# An antibody Fv against an FtsK gamma domain

The target, an FtsK gamma domain-containing protein from Vibrionaceae, possibly a single domain of it: MNHDDLMMKLEQREQRILNQVVVGLSEREVFGTSAIQRLCRIGYNFARRIVELGVSEGLFCSVNDYQFSLTEQGKALSEKIKNQQKQPL

The starting Fv: VH: QVQLQQSGAELVKPGASVKLSCTPSGFSLTNHPIQWVKQRPEQGLEWIGRIFPFAGNIKYDPKFQGKATITADTSSNTAYLQLSSLTSEDTAVYYCASFYNSPSSRKIQYYWGQGTTVTVSS VL: DIEMTQSPSSLGVSVGEKVTMSCKSSQNVLSSILGQDALAWYQQKPGQSPKLLIYWASKRYSGVPDRFTGTGSGTDFTLTISSVKAEDLAVYYCQQKYKGPLTFGAGTKLELK

This is the structural model for those sequences.
């Protein structure tokens, strides 16, 4: 597997995890890295990278160094994904 | 007041190195990726790279590998761009940019620093 | 690398005119997992830092007037200014944020007659 293929697979995994967080934690006013870790079955350092990626994607707010929330855009994406999951194909 | 404060203008000789800084005020660098952008006089924007300050993950445009070194120091709340082996091609304004998504409004906020002018003069 | 092609390179207009400008990517920038085109538009006025106008191809950034509209998907994107004002004199850049390096287009310079 060359470098470009590896980077593509890592990016796809990160986006799937972002999707899981946006949907799975949408009902929380605030969540920490431990909630992400439990939901997604990932380690602490990877959860912190997901937080930083979510901020850069406009999906997460950093309330403080350890607590996060969804942006309006993150909540809207959550509702879009939830509605798609309910629709027959 | 939220802003990104950049270090002052640099006048440097060819072959030297320079280290530019970018300090957020009003928020912690820790969870907020910092991007660096170059703009030559009368030219467009070029993406240099991005750092995730906590994880330390860095991505560079291949054109800048070996030229640019991006670092962050969360204890001083400052990100850095170091440019090595300077030539006239490095004469430009250098910007930092970052998202600060407001936790109170839950809206995206995106900030650019004021830019740092680097002039490489023989 | 994903190449971003903007056209035209410059554009002369009168106040009140409708303006369109194009940004094309060499690869699809739609995240199928997130369902969002990872495309941003920036405005840079003379002597100033760039400012975000549009993210996710069509979402207007806070405080951006509704005369600015982003449209398009996949590889073809358009920024429209419905009625140009004198303060819109700037260079407009697109940027893909889909895959690093996060490349910019070369810009479209808007000049008022």
């Amino acid at each position: 597997m060359n470098h470009d293929d590896l980077m593509m697979k890592l990016e796809q995994r990160e986006q799937r995890i972002l999707n899981q967080v946006v949907v799975g934690l949408s009902e929380r006013e605030v969540f920490g890295t431990s909630a992400i870790q439990r939901l997604c079955r990932i380690g602490y350092n990877f959860a912190r990278r997901i937080v930083e990626l979510g901020v850069s994607e406009g999906l997460f707010c950093s309330v403080n160094d350890y607590q996060f929330s969804l942006t309006e855009q993150g909540k809207a994406l959550s509702e879009k994904i939830k509605n798609q999951q309910k629709q027959p194909l | 007041q939220v802003q990104l404060q950049q270090s002052g203008a640099e006048l440097v000789k060819p072959g030297a190195s320079v280290k530019l800084s970018c300090t957020p005020s009003g928020f912690s660098l820790t969870n907020h990726p910092i991007q660096w952008v170059k703009q030559r006089p009368e030219q467009g924007l070029e993406w240099i790279g991005r750092i995730f300050p906590f994880a330390g993950n860095i991505k560079y445009d291949p054109k800048f590998q070996g030229k640019a070194t991006i670092t962050a120091d969360t204890s001083s709340n400052t990100a850095y761009l170091q440019l090595s082996s300077l030539t006239s091609e490095d004469t430009a304004v250098y910007y930092c940019a970052s998202f600060y998504n407001s936790p109170s409004s839950r809206k995206i906020q995106y900030y650019w620093g004021q830019g740092t002018t680097v002039t490489v003069s023989s | 690398d994903i190449e971003m092609t903007q056209s035209p390179s410059s554009l002369g207009v009168s106040v009140g005119e409708k303006v369109t400008m194009s940004c094309k990517s060499s690869q699809n920038v739609l995240s199928s997992i997130l369902g969002q085109d990872a495309l941003a538009w920036y405005q840079q006025k003379p002597g100033q830092s760039p400012k975000l106008l549009i993210y996710w191809a069509s979402k207007r950034y806070s405080g951006v007037p509704d005369r600015f509209t982003g449209t398009g998907s996949g590889t073809d994107f358009t920024l429209t200014i419905s009625s140009v004002k004198a303060e819109d004199l700037a260079v407009y850049y697109c940027q893909q944020k889909y895959k690093g390096p996060l490349t910019f287009g070369a810009g479209t310079k808007l000049e008022l007659k």

In the starting model, the heavy chain covered the helix running from R48 to S56 and the strands and loops beyond it. The light chain reached Q15, N19, Q73 and K80. Numbering is sequential along each chain, and binder residues are marked heavy or light; all others belong to the target. No affinity was measured here, so every structure and binding outcome is a prediction. Each design was built on, and compared with, the best one so far, called the working design.

## The heavy loops and light CDR-L1

The first design combined heavy N57S/R106N with light L30Y, and computed binding went up. Heavy R106 had hydrogen-bonded to S69 and nearby backbone, but sat close to the like charge of K75. Asparagine gave up those bonds and the repulsion while staying against E72. Heavy S57 found a hydrogen bond to E52, and light Y30 only grazed K80. The Fv settled differently, and heavy R50 formed a salt bridge with E52. No single substitution could take the credit, and all were carried forward.

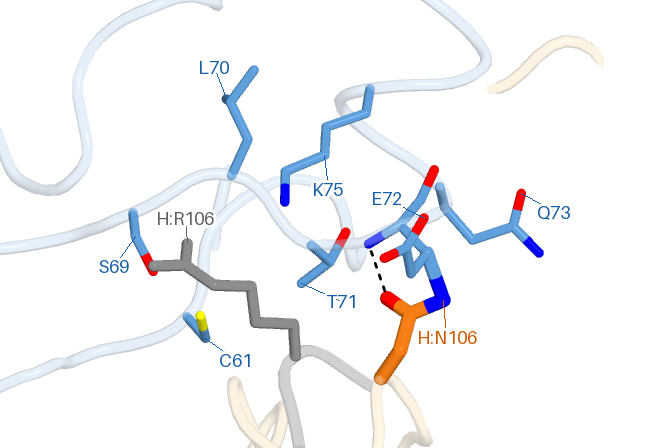
Heavy R106N near S69, E72 and K75, with the old side chain gray, the new one orange and target residues blue. The close-ups each come from a single predicted structure, whose polar contacts are dashed; the text counts only contacts that most of the models share.

Heavy N31P/N101F/N106S came next and was far less likely to bind, by the model. The replaced asparagines had all made hydrogen bonds: heavy N31 to S62 and the backbone of N64 and D65, heavy N101 to the backbone of V55 and F60, and heavy N106 to that of E72. The variant could not be placed reliably, so the responsible change stayed unknown.

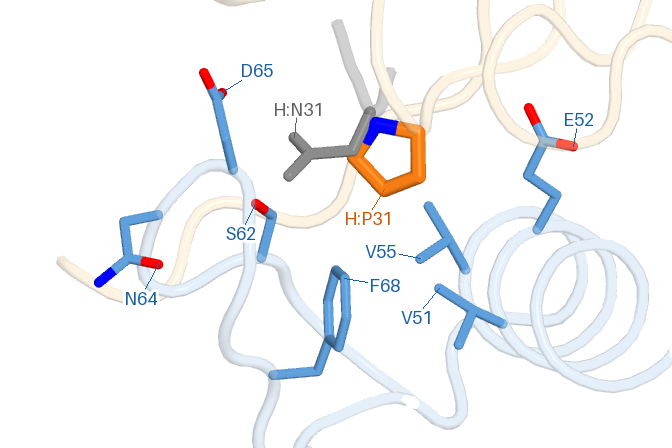
Heavy N31P beside S62, N64, D65 and F68.

Heavy G56D with light I33R was expected to be a stronger binder. The glycine had made no lasting contact, whereas aspartate formed a salt bridge with R48. Light R33 kept the isoleucine's contacts with Q15 and L18, reached L77, hydrogen-bonded to Q15 and N19, and paired with E57. Matching charges on both sides plausibly explained the gain, and this became the working design.

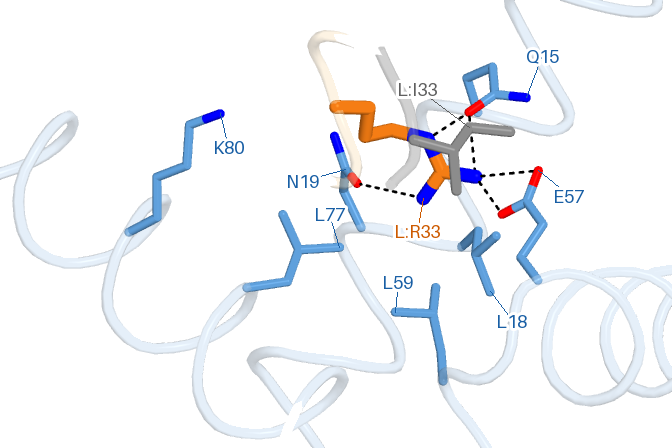
Light I33R among Q15, L18, N19, E57 and L77.

With heavy F54L/N106Y and light S32N, computed binding fell sharply, and no dependable complex emerged. Heavy F54 had nestled among T33, R48, V51 and F68, a space leucine may have filled less well. Heavy N106 had rested against E72, and the backbone of light S32 had bonded to K80, so other causes remained possible.

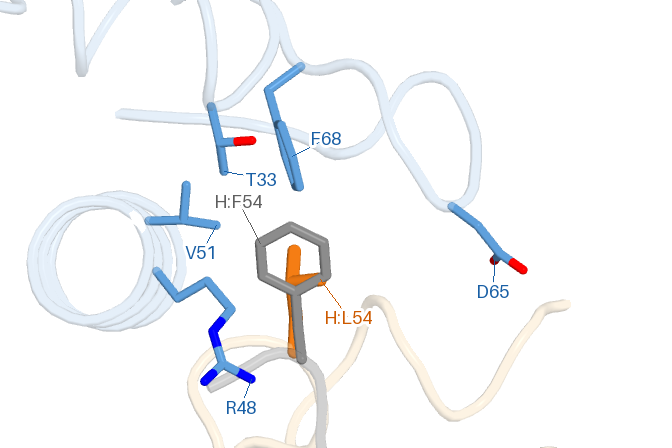
Heavy F54L overlaid on the earlier pose, near T33, R48, V51 and F68.

Heavy N31D/F52T with light R33F was predicted to be a much weaker binder, with its placement unresolved. Each change carried a chemical risk. Aspartate put a negative charge beside D65, threonine shrank the side chain covering V51, E52 and V55, and phenylalanine could not supply the salt bridge to E57.

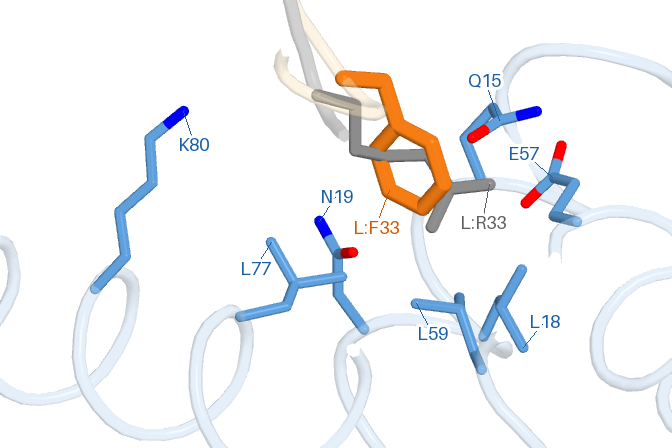
Light R33F overlaid on the earlier pose, near Q15, N19 and E57.

## The light loops and heavy CDR-H3

Light V29L/G100N made binding far less likely, by the model. Neither original residue had touched the target consistently, and the variant had no trustworthy pose, so contacts did not explain the drop. Altered loop shape was one possibility.

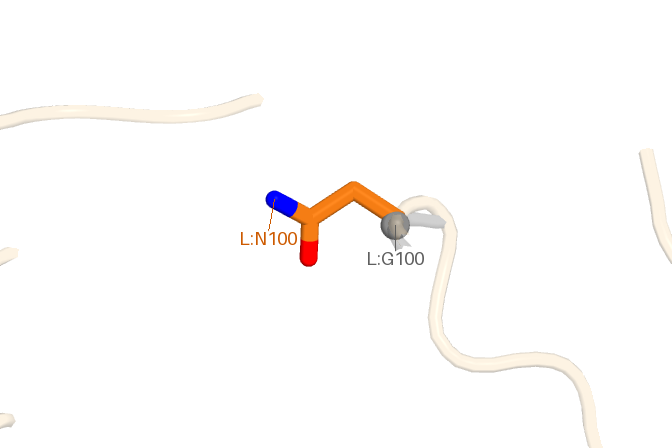
Light G100N overlaid on the earlier pose, with no target residue close enough to draw.

For heavy D56N/S57Q/P103K, computed binding went down steeply. Neutral heavy N56 lost the salt bridge to R48, and heavy Q57 touched E52 without the serine's hydrogen bond. Heavy K103 kept C61, traded V63 for S69 and made a backbone bond with E72, while light L34 came away from L59. The new contacts apparently did not make up for those surrendered.

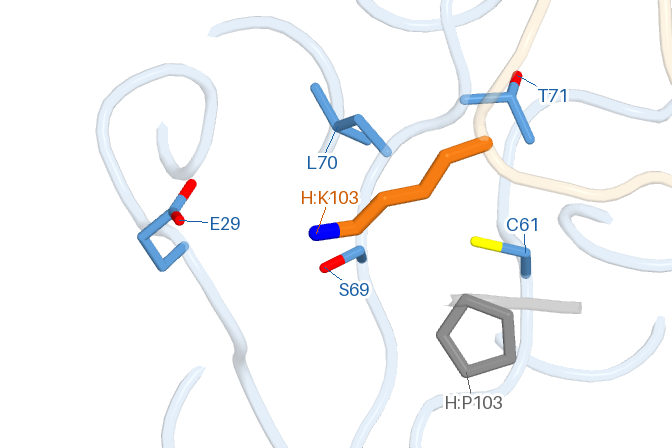
Heavy P103K near C61, S69 and T71, with the old binder overlaid on the new pose.

Heavy P33A/P103Y with light W56Y was expected to bind much more weakly, and the model found no convincing arrangement. Heavy P33 had only brushed V55, heavy P103 had lain against C61 and V63, and light W56 against Q73. Replacing the prolines may have loosened their loops, though the smaller ring at Q73 could also have mattered.

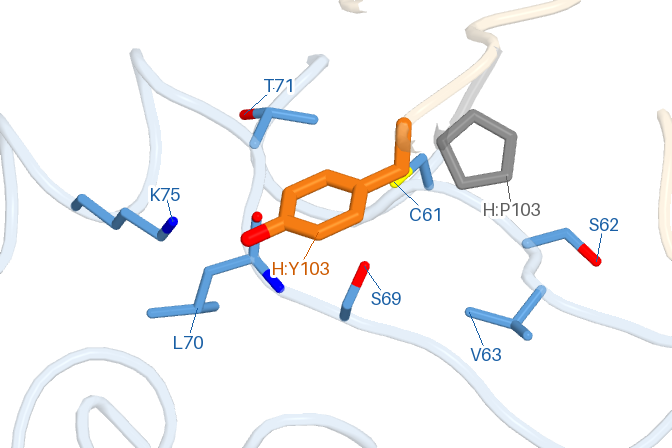
Heavy P103Y overlaid on the earlier pose, near C61, V63 and S69.

Next came heavy N101L with light L34Y, and predicted binding dropped a long way. Heavy N101 had sat against C61, and light L34 against E57 and L59. Leucine removed a polar group near target backbone, and tyrosine may have crowded the L59 patch, but there was no reliable structure to check either idea.

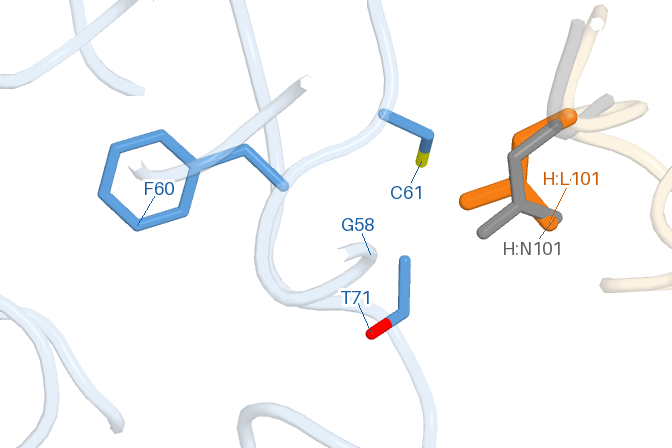
Heavy N101L overlaid on the earlier pose, near G58, F60, C61 and T71.

## Heavy CDR-H2 and the central helix

Heavy F54Y/N106G with light W56F was far less likely to bind, by the model, and its position was uncertain. Tyrosine added a hydroxyl in the largely nonpolar space by V51 and F68. Glycine removed the side chain at E72, and phenylalanine offered Q73 less surface. These modest-looking changes could not be separated.

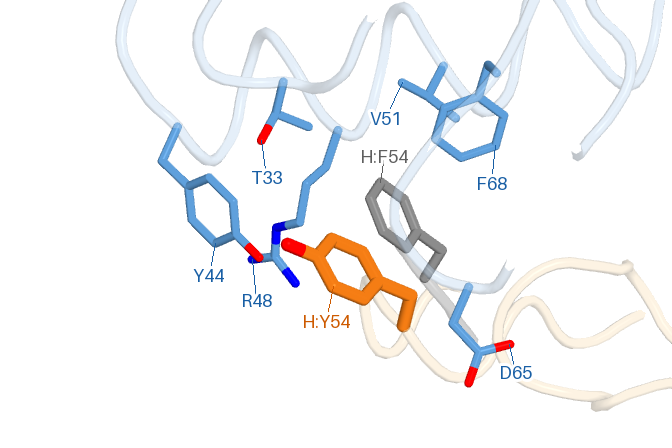
Heavy F54Y overlaid on the earlier pose, near T33, R48, V51 and F68.

Under heavy F54P/S57R, computed binding plunged and no credible pose remained. Proline removed the aromatic ring and constrained a backbone that had bonded to R48. Arginine replaced the small hydrogen-bond partner of E52 and may have brought positive charge too near R48 and R49.

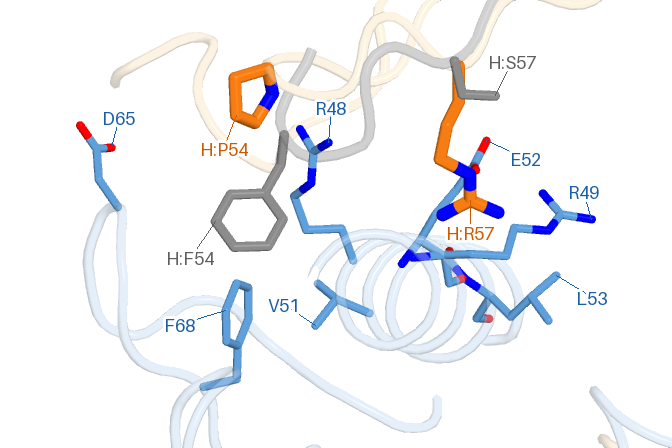
Heavy F54P/S57R overlaid on the earlier pose, near R48, R49, E52 and F68.

Heavy F52N/S57R/N106H was expected to be a far weaker binder and also lacked a settled placement. Asparagine was probably a poor cover for V51 and V55, and histidine changed the contact with E72. Heavy S57R had now appeared in two losing designs, though never alone.

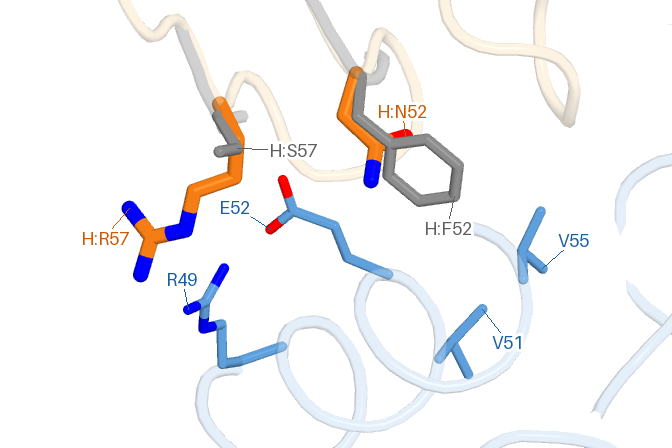
Heavy F52N/S57R overlaid on the earlier pose, near R49, V51, E52 and V55.

## The D65 loop and the flanks of the site

Heavy N31P/H32N sent computed binding far down, leaving no reliable complex. Proline could not donate the asparagine's hydrogen bonds around S62, N64 and D65, while heavy H32 had only skimmed S62. Changing adjacent residues together may have reshaped CDR-H1.

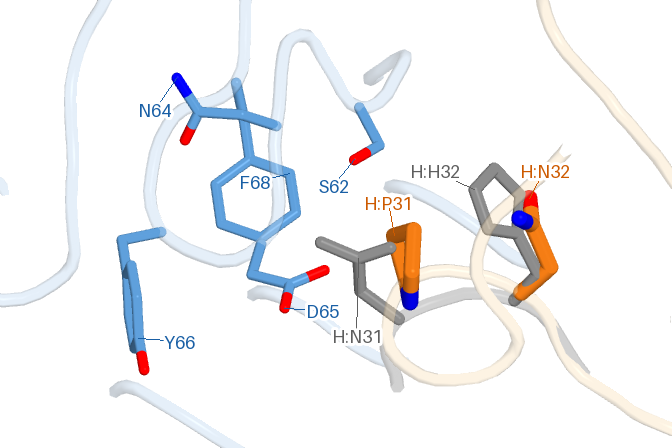
Heavy N31P/H32N overlaid on the earlier pose, near S62, N64 and D65.

With heavy A55I and light R33T, the Fv was much less likely to bind, by the model, and could not be positioned with confidence. Heavy A55 had fitted against R48 and E52, where a branched side chain may have lacked room. Threonine was short and uncharged, unable to reproduce the arginine's reach across Q15, N19 and E57.

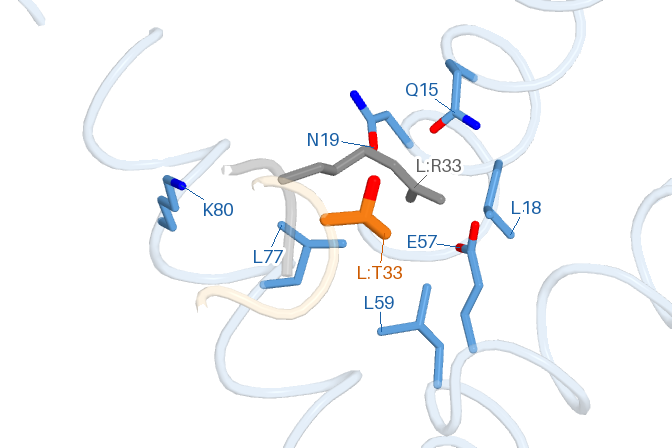
Light R33T overlaid on the earlier pose, near Q15, N19, E57 and L77.

Heavy T30K/N31P with light D37N raised computed binding. Heavy K30 kept the threonine's contact with D65 and extended to Y66, forming a hydrogen bond there. Heavy P31 exchanged hydrogen bonds for close contact with S62, D65 and F68, and heavy F54 now touched D65 too. Light position 37 stayed clear of the target. The same proline had appeared in two losing designs, so the asparagine's bonds were evidently dispensable with these partners, perhaps helped by lysine near acidic D65. This became the working design.

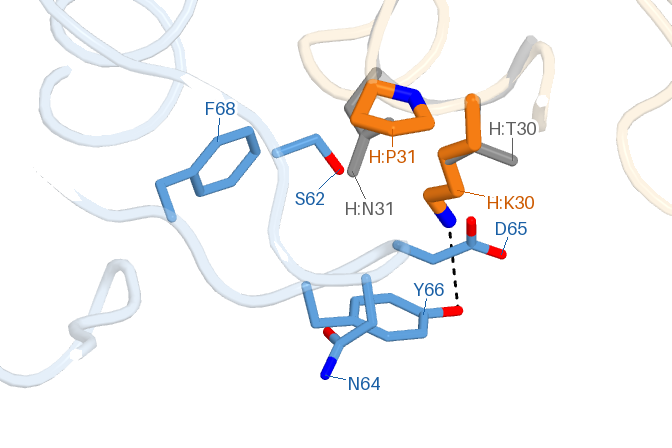
Heavy T30K/N31P beside S62, D65, Y66 and F68.

Heavy H32N/N101F with light K97S was predicted to be a much weaker binder. Heavy N32 gained a hydrogen bond to S62, but heavy F101 kept only C61, losing G58 and the bonds to the backbone of V55 and F60. Light R33 also lost its bonds to N19 and K80, while light position 97 made no lasting contact either way. Every design with a nonpolar residue at heavy 101 had fared badly, suggesting that the exposed target backbone needed a polar partner.

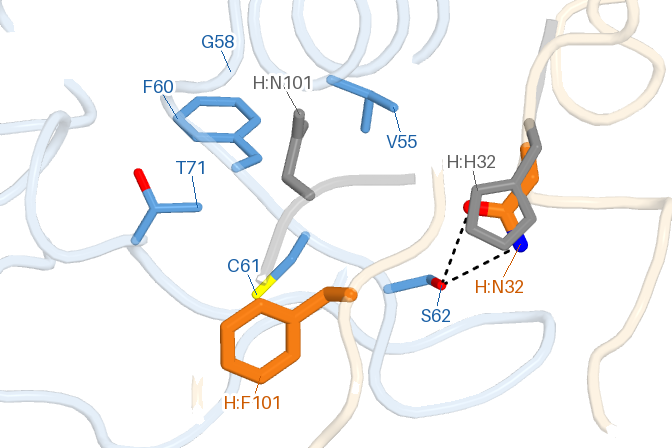
Heavy H32N/N101F near V55, F60, C61 and S62.

For heavy A55W/S104N with light R33Y, computed binding went down markedly. Tyrosine still touched Q15 and bonded to N19, but the links to E57 and K80 disappeared. Heavy W55 met E52 instead of R48, and heavy N104 lost the serine's faint touch on E72. The Fv moved, separating heavy K30 from Y66 and heavy P31 from D65. Added bulk and lost charge were both plausible causes.

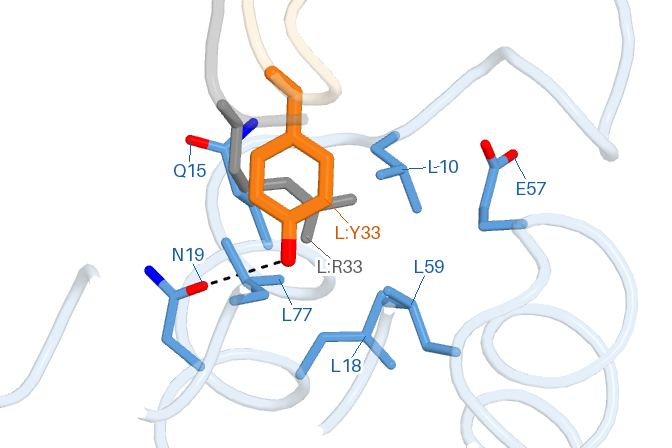
Light R33Y among Q15, N19, E57 and L77.

## What this target wants

The best design carried heavy T30K/N31P/G56D/N57S/R106N and light L30Y/I33R/D37N. It had a confidently modelled interface and was expected to be a far stronger binder than the starting Fv.

Its sequence: VH: QVQLQQSGAELVKPGASVKLSCTPSGFSLKPHPIQWVKQRPEQGLEWIGRIFPFADSIKYDPKFQGKATITADTSSNTAYLQLSSLTSEDTAVYYCASFYNSPSSNKIQYYWGQGTTVTVSS VL: DIEMTQSPSSLGVSVGEKVTMSCKSSQNVYSSRLGQNALAWYQQKPGQSPKLLIYWASKRYSGVPDRFTGTGSGTDFTLTISSVKAEDLAVYYCQQKYKGPLTFGAGTKLELK

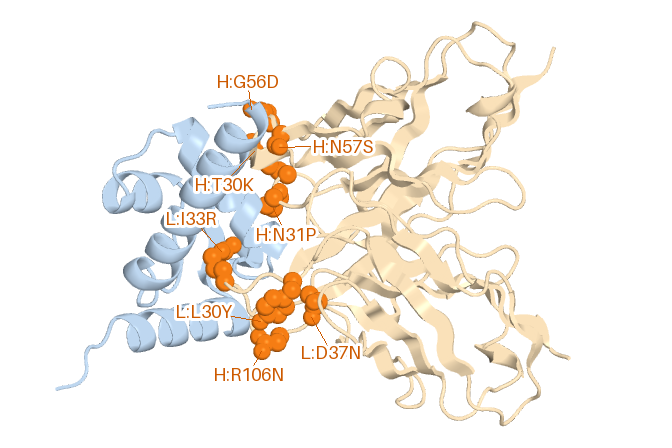
The final complex, with the target pale blue, the binder pale orange and side chains changed from the start as orange spheres.

Substitutions always came in groups, so the preference at any one position remains an inference. The predictions favored complementary charges: aspartate at heavy 56 for R48, arginine at heavy 50 for E52, and arginine at light 33 for E57, with reach to Q15 and N19. Between them, they favored phenylalanine at heavy 52 and 54, covering V51, V55 and F68, with small residues at heavy 55 and 57, the latter hydrogen-bonding to E52.

Around the edges, they favored lysine and proline together at heavy 30 and 31 against D65 and Y66, asparagine at heavy 101 for the backbone of V55 and F60, and a neutral asparagine at heavy 106. Heavy P103, light L34 and light W56 supplied contact with C61, L59 and Q73, respectively.

The predictions disfavored designs that removed the salt bridges, replaced either CDR-H2 phenylalanine, enlarged heavy 55 or 57, or made heavy 101 nonpolar. Even changes to light-loop residues that never steadily touched the target could carry a large computed cost.